Substitutions in a minibinder against a pentatricopeptide repeat protein

The target was a pentatricopeptide repeat-containing protein from Mesangiospermae.

Target sequence: MSSSIPLRHLRHLSTATSKTPTSSSSVSISQAKAKLRTEYDPDKAVEIYSSVSKNYSSPSSSRYAQDLTVRRLAKSRRFSDIESFIESHKRDPKIVQEPFLSTLIRSYGVAGMLDHAINTFDQMEQLGTPRSAISFNSLLNACIQSRQYDKVPPSVR

Starting binder sequence: ESLNEIIRKVLKKIAKLLEEAPVNGESMKKLIDEVLKLLDELEKFTGDKDDFDIEEIKKNAKKAIEEFFKDLKD

Computed backbone of the complex, before any changes:
Amino acid sequence: MSSSIPLRHLRHLSTATSKTPTSSSSVSISQAKAKLRTEYDPDKAVEIYSSVSKNYSSPSSSRYAQDLTVRRLAKSRRFSDIESFIESHKRDPKIVQEPFLSTLIRSYGVAGMLDHAINTFDQMEQLGTPRSAISFNSLLNACIQSRQYDKVPPSVR
Amino acid sequence: ESLNEIIRKVLKKIAKLLEEAPVNGESMKKLIDEVLKLLDELEKFTGDKDDFDIEEIKKNAKKAIEEFFKDLKD
Repeated sequence: MSSSIPLRHLRHLSTATSKTPTSSSSVSISQAKAKLRTEYDPDKAVEIYSSVSKNYSSPSSSRYAQDLTVRRLAKSRRFSDIESFIESHKRDPKIVQEPFLSTLIRSYGVAGMLDHAINTFDQMEQLGTPRSAISFNSLLNACIQSRQYDKVPPSVR
Repeated sequence: ESLNEIIRKVLKKIAKLLEEAPVNGESMKKLIDEVLKLLDELEKFTGDKDDFDIEEIKKNAKKAIEEFFKDLKD
């Protein structure tokens, strides 16, 4: 039975901490990714991500955690929360690094929010991010992934 | 008309092609050809100062579409 949700079970794994990155314990990136793999409650996923988001040394190390967090929110159809989550990253000083901004484009693609991915690409000059094939490829992948998510539970496009 | 506007139009056309494509191997090849043609058209509007390596972008587009069709088979 049950399928009742592994998400309830994950409450037992949280020794943490609040969602602030300045809270009492420093969670390593690999610990956060391990927790995220089994955390299906979107609010708890955001808390886990936030606990380490300032510690990511490279955009590739953060992309997996962002991807999981966005997938949890998308499964719950919390698209305005996805928008708030991704948009908050545009205030990070790392936004000037094209690979970091490109993770945001990919995250909108994971959520099926193609117009938001395009708008993010459009904003690169205003945000101070140099633009090259790296971000364009992320935008193409977002475009393609939007079609994939259109086939999952929600409506057609 | 700015480069950003052209890019947006090309990406919207690609998204529409993906939405309309039947799921099978022949349609995948036709879709790839259409997307590559759109990317070739985009190259005509990029200037010397763009760091868009169009061949790299085309290679990525083909790979992404191939993976998209593979994932649809579960």

All structures and effects on binding were computed, not measured.

1. The first trial changed the binder from E to Y at position 19, L to Y at position 39 and F to M at position 52. Predicted affinity fell far below the baseline, initially the starting design. Binder E19 had sat near the like-charged target D150, L39 against target F136, and F52 against target R131, S132 and F136. The variant could not be docked reliably, and no single substitution could be blamed.

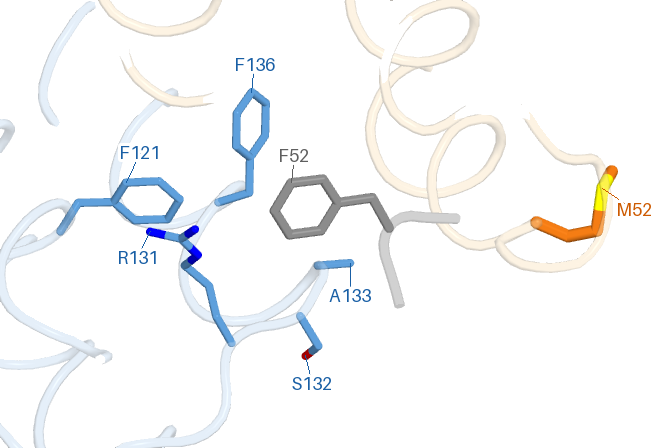
F to M at position 52, overlaid on the earlier pose near target R131, S132 and F136, with the old side chain gray, the new one orange and target residues blue. The close-ups each come from a single predicted structure, whose polar contacts are dashed; the text counts only contacts that most of the models share.

2. Changing N to Q at position 4, K to A at position 12 and N to L at position 60 was strongly disfavored by the calculation. Binder N4 had hydrogen-bonded to target R131, K12 had formed a salt bridge with target D115, and N60 had hydrogen-bonded to target N137 and N141. Alanine and leucine side chains cannot make such bonds, which may have contributed, but the variant's placement was too uncertain to tell.

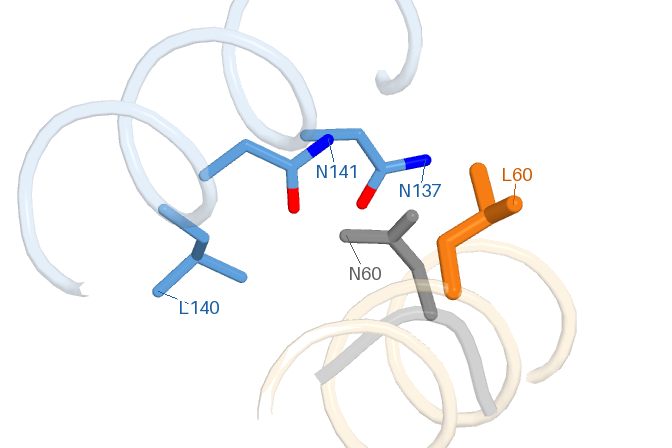
N to L at position 60, overlaid on the earlier pose beside target N137, L140 and N141.

3. With E to D at position 56, predicted affinity rose. In the binder's third helix, E56 had only brushed target A133 and N137, whereas D56 hydrogen-bonded to N137. The shorter side chain probably held its carboxylate at a better distance from the target amide. This variant became the baseline.

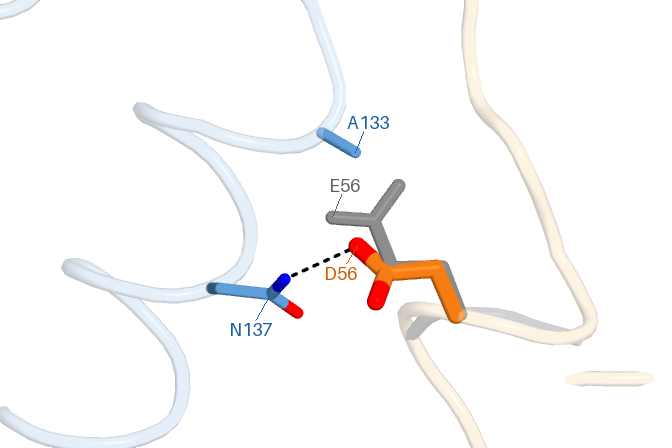
E to D at position 56, with target A133 and N137.

4. Substituting L to F at position 42, in the second helix, left predicted affinity about the same. Binder L42 had rested against target F136, but F42 made no persistent contact, and binder K12 lost its packing with target I118. Neither contact appeared essential by itself. The baseline was kept.

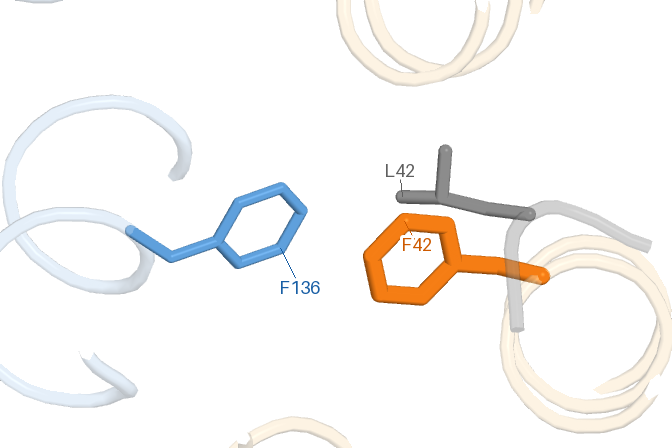
L to F at position 42, with target F136.

5. A large predicted loss followed I to F at position 65, in the third helix. Binder I65 had made only glancing contact with target I144, while F65 lay firmly against it. The added contact did not explain the result; the rigid ring may have fitted poorly among the binder's own helices.

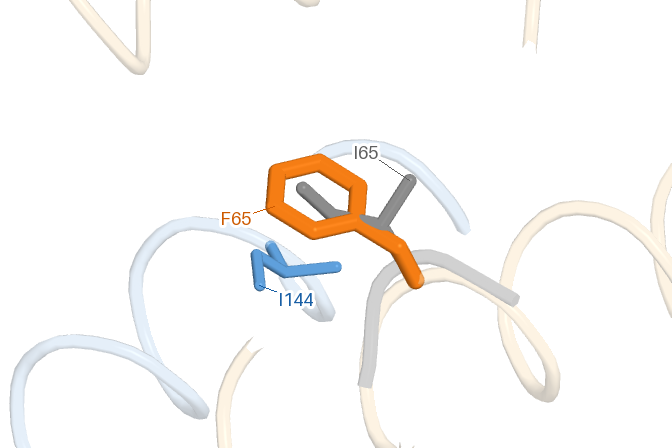
I to F at position 65, with target I144.

6. The combination of I to A at position 7, A to L at position 64 and F to A at position 68 scored far below the baseline. On shrinking, binder residue 7 kept target F136 but lost F121. Residue 68, formerly spread across target I144, R147 and Q148, now only grazed I144. Binder L64 pressed more closely on target N141 and I144, and binder N4 and L11 gained packing, but R8 lost its hydrogen bond to target N119. Removing large hydrophobic side chains plausibly outweighed the additions, although the effects were not separated.

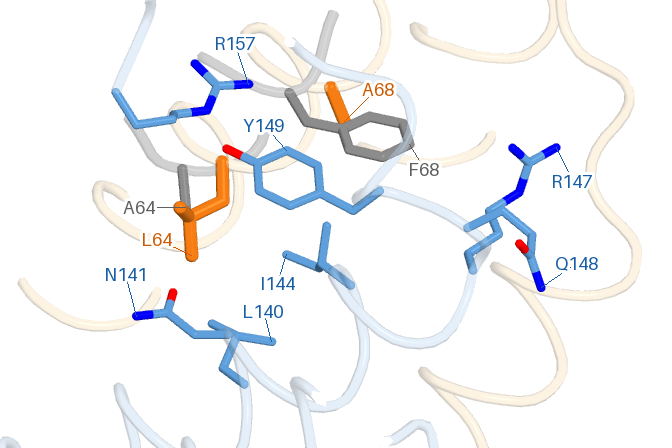
F to A at position 68 and A to L at position 64, with target N141, I144, R147 and Q148.

7. Predicted affinity was much lower with A to L at position 61. Binder A61, in the third helix, had lightly touched target L140 and I144, and the leucine variant gave no trustworthy complex. The site probably had room for little more than a methyl group.

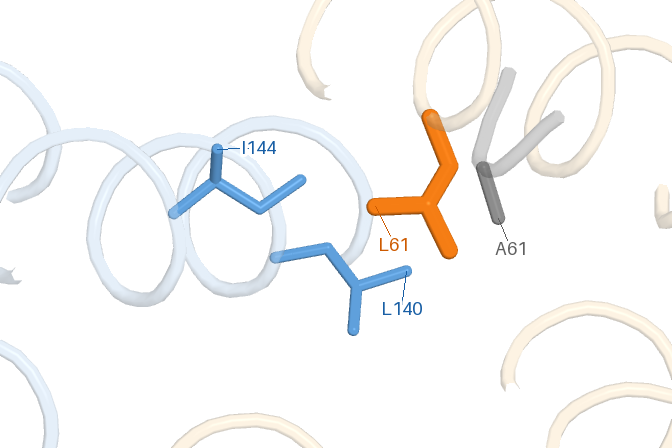
A to L at position 61, with target L140 and I144.

8. Together, D to A at position 51, F to Y at position 68 and D to Q at position 71 gave a predicted gain. Binder loop residue 51 gave up faint contacts with target R131, S132 and A133. Binder Y68 preserved the ring's packing against target I144, R147 and Q148, while Q71 hydrogen-bonded to Q148, which D71 had only skimmed. The longer amide side chain may have helped, but its share was not isolated. All three substitutions entered the baseline.

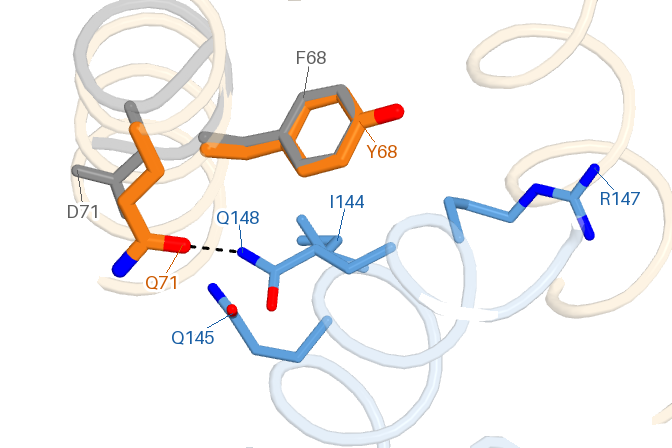
F to Y at position 68 and D to Q at position 71, with target I144, R147 and Q148.

9. The calculation strongly disfavored I to Y at position 57. Binder I57, in the third helix, had nestled against target A133 and F136, and no dependable binding mode emerged with tyrosine. A longer ring with a polar tip was probably ill suited to this close, nonpolar contact.

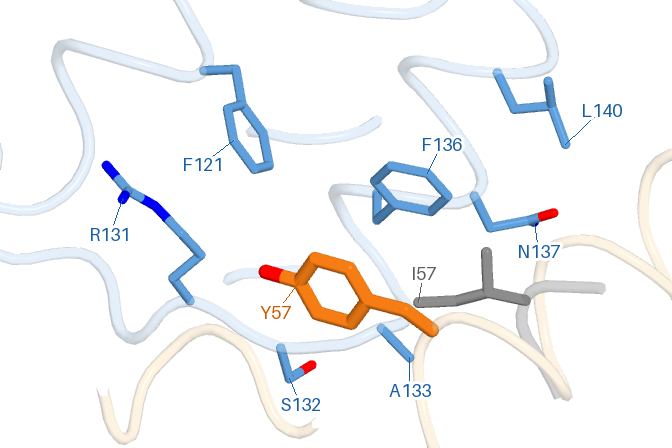
I to Y at position 57, with target A133, F136 and N137.

10. After L to H at position 11, predicted affinity fell sharply. From the first helix, binder L11 had reached a hydrophobic patch formed by target I118, L139 and C143. The variant's position on the target was unresolved, consistent with the cost of burying a polar imidazole there.

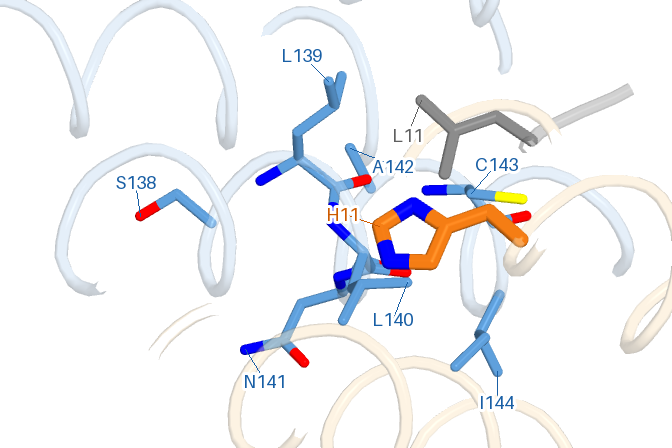
L to H at position 11, overlaid on the earlier pose near target L139, L140 and C143.

11. A variant with L to G at position 3, E to H at position 19 and L to S at position 42 scored far below the baseline. Binder residue 3 lost a slight contact with target R131, and residue 42 lost target F136. Like the glutamate, H19 only brushed target R147, though it also approached D150. Binder A51 gained a backbone hydrogen bond with target A133, while K12 left target I118. Trial 4 had tolerated the same losses at F136 and I118, so glycine and serine may instead have weakened the binder's helices or core.

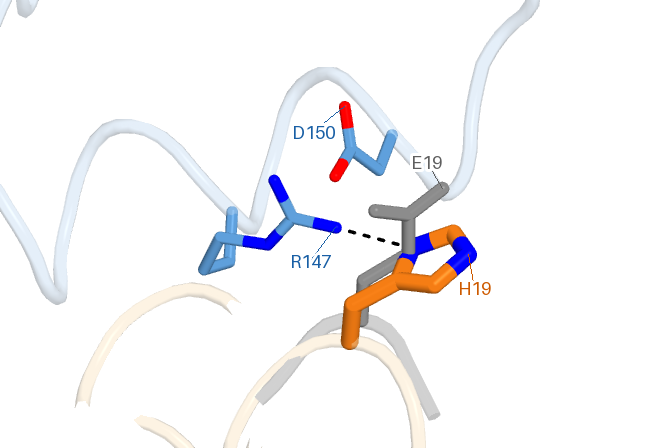
E to H at position 19, with target R147 and D150.

12. Changing R to G at position 8, L to T at position 11 and L to M at position 42 produced a large predicted loss. Binder R8 had lain against target I118, hydrogen-bonded to N119 and formed a salt bridge with D122. The binder moved, and none of the new residues held a lasting contact with the target. Losing the arginine and the hydrophobic L11 together may have unseated the first helix.

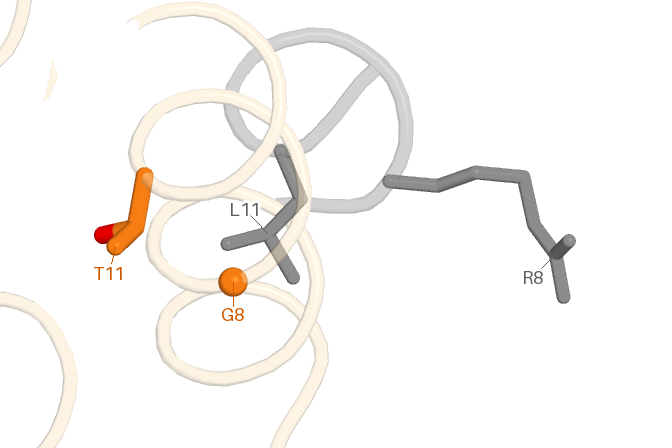
L to T at position 11 and R to G at position 8, with the old binder overlaid on the new pose and no target residue near enough to draw.

13. Predicted affinity dropped steeply with A to L at position 15, L to Y at position 39 and L to F at position 42. Binder A15 had sat lightly against target L114, C143 and R147, and both leucines had contacted target F136. No credible complex was obtained. Since F42 alone had been tolerated earlier, crowding at position 15 or 39 was a plausible cause.

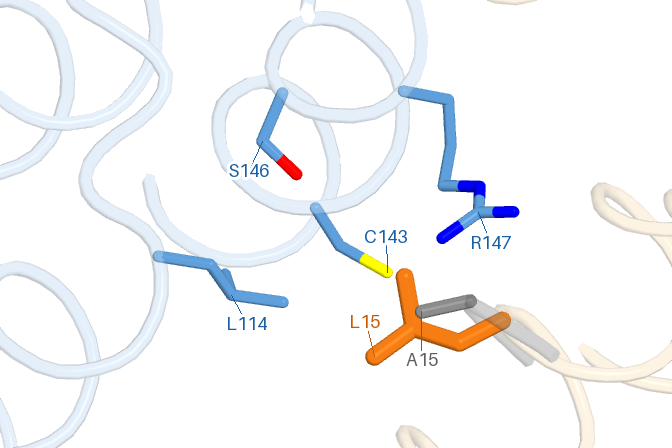
A to L at position 15, with target L114, C143 and R147.

14. The substitution Y to E at position 68 was heavily disfavored by the calculation. Binder E68 touched and hydrogen-bonded to target Q148, but gave up the ring's contacts with I144 and R147. Binder I14 and L18 also lost their packing with target C143 and R147, respectively. A hydrogen bond apparently could not replace the broad aromatic surface.

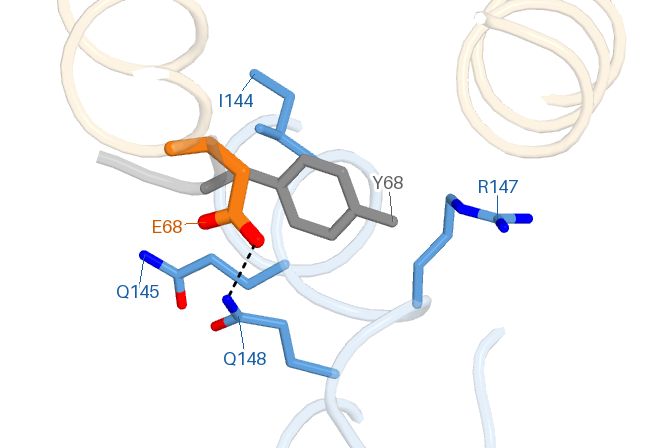
Y to E at position 68, with target I144, R147 and Q148.

15. Predicted affinity was higher with E to D at position 19. Binder E19, in the first helix, had made only marginal contact with target R147, whereas D19 formed a salt bridge with it. The charge was unchanged, so the shorter side chain probably positioned it better. The substitution was carried into the baseline.

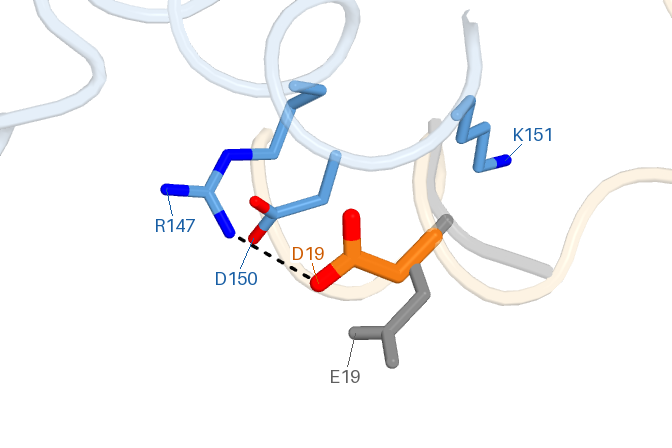
E to D at position 19, with target R147, D150 and K151.

16. Combining L to V at position 3, A to L at position 15 and Y to A at position 68 scored well below the baseline, a large predicted loss. Binder V3 still grazed target R131. Binder L15 extended the alanine's contact with target R147 to L114 and C143, but A68 retained only faint contact with target I144 and Q148. Binder L11 shifted from target I118 and C143 toward F136, and K12 lost its salt bridge with target D115, although I14 and I65 gained packing. The missing ring and displacement of the first helix could each have contributed.

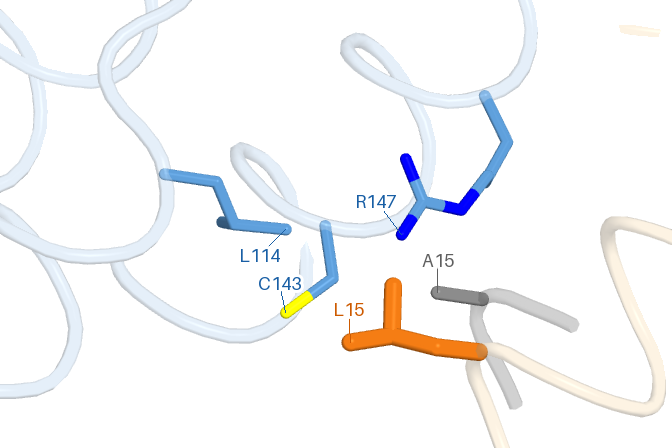
A to L at position 15, with target L114, C143 and R147.

The best design was the variant from trial 15, carrying D19, A51, D56, Y68 and Q71. Its interface was modelled with confidence, and its predicted affinity was far higher than that of the starting design.

Final binder sequence: ESLNEIIRKVLKKIAKLLDEAPVNGESMKKLIDEVLKLLDELEKFTGDKDAFDIEDIKKNAKKAIEEYFKQLKD

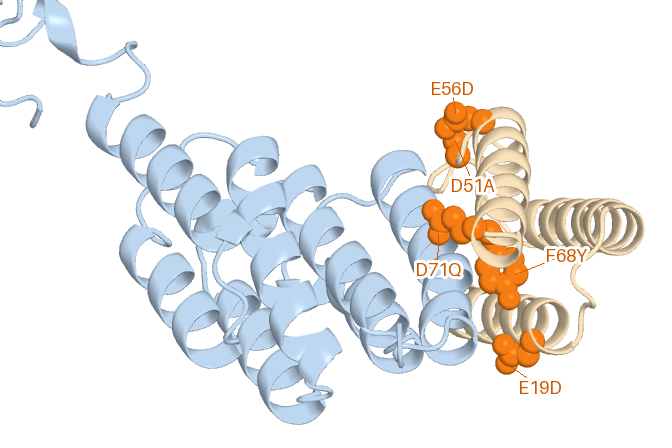
The final complex, with the target pale blue, the binder pale orange and side chains that differ from the start shown as orange spheres.

Overall, the predictions favored aliphatic side chains over the target's hydrophobic surface: binder I7 against target F121 and F136, L11 against I118, L139, L140 and C143, and I57 against A133 and F136. Binder I14, L18, L39 and F52 extended this cover. Position 68 was best served by an aromatic ring spanning target I144, R147 and Q148.

Around this surface, the predictions favored polar groups of suitable length. Aspartate was preferred to glutamate at binder positions 19 and 56, pairing with target R147 and N137, respectively. The best design also joined binder N4 to target R131, R8 to N119 and D122, K12 to D115, N60 to N137 and N141, and Q71 to Q148, though none of these was tested alone.

The calculations argued against histidine at binder position 11, glutamate at 68 and added bulk at 57, 61 or 65. Leucine at 15, tyrosine at 39 and alanine at 68 appeared only in disfavored combinations, so the case for avoiding them was less direct.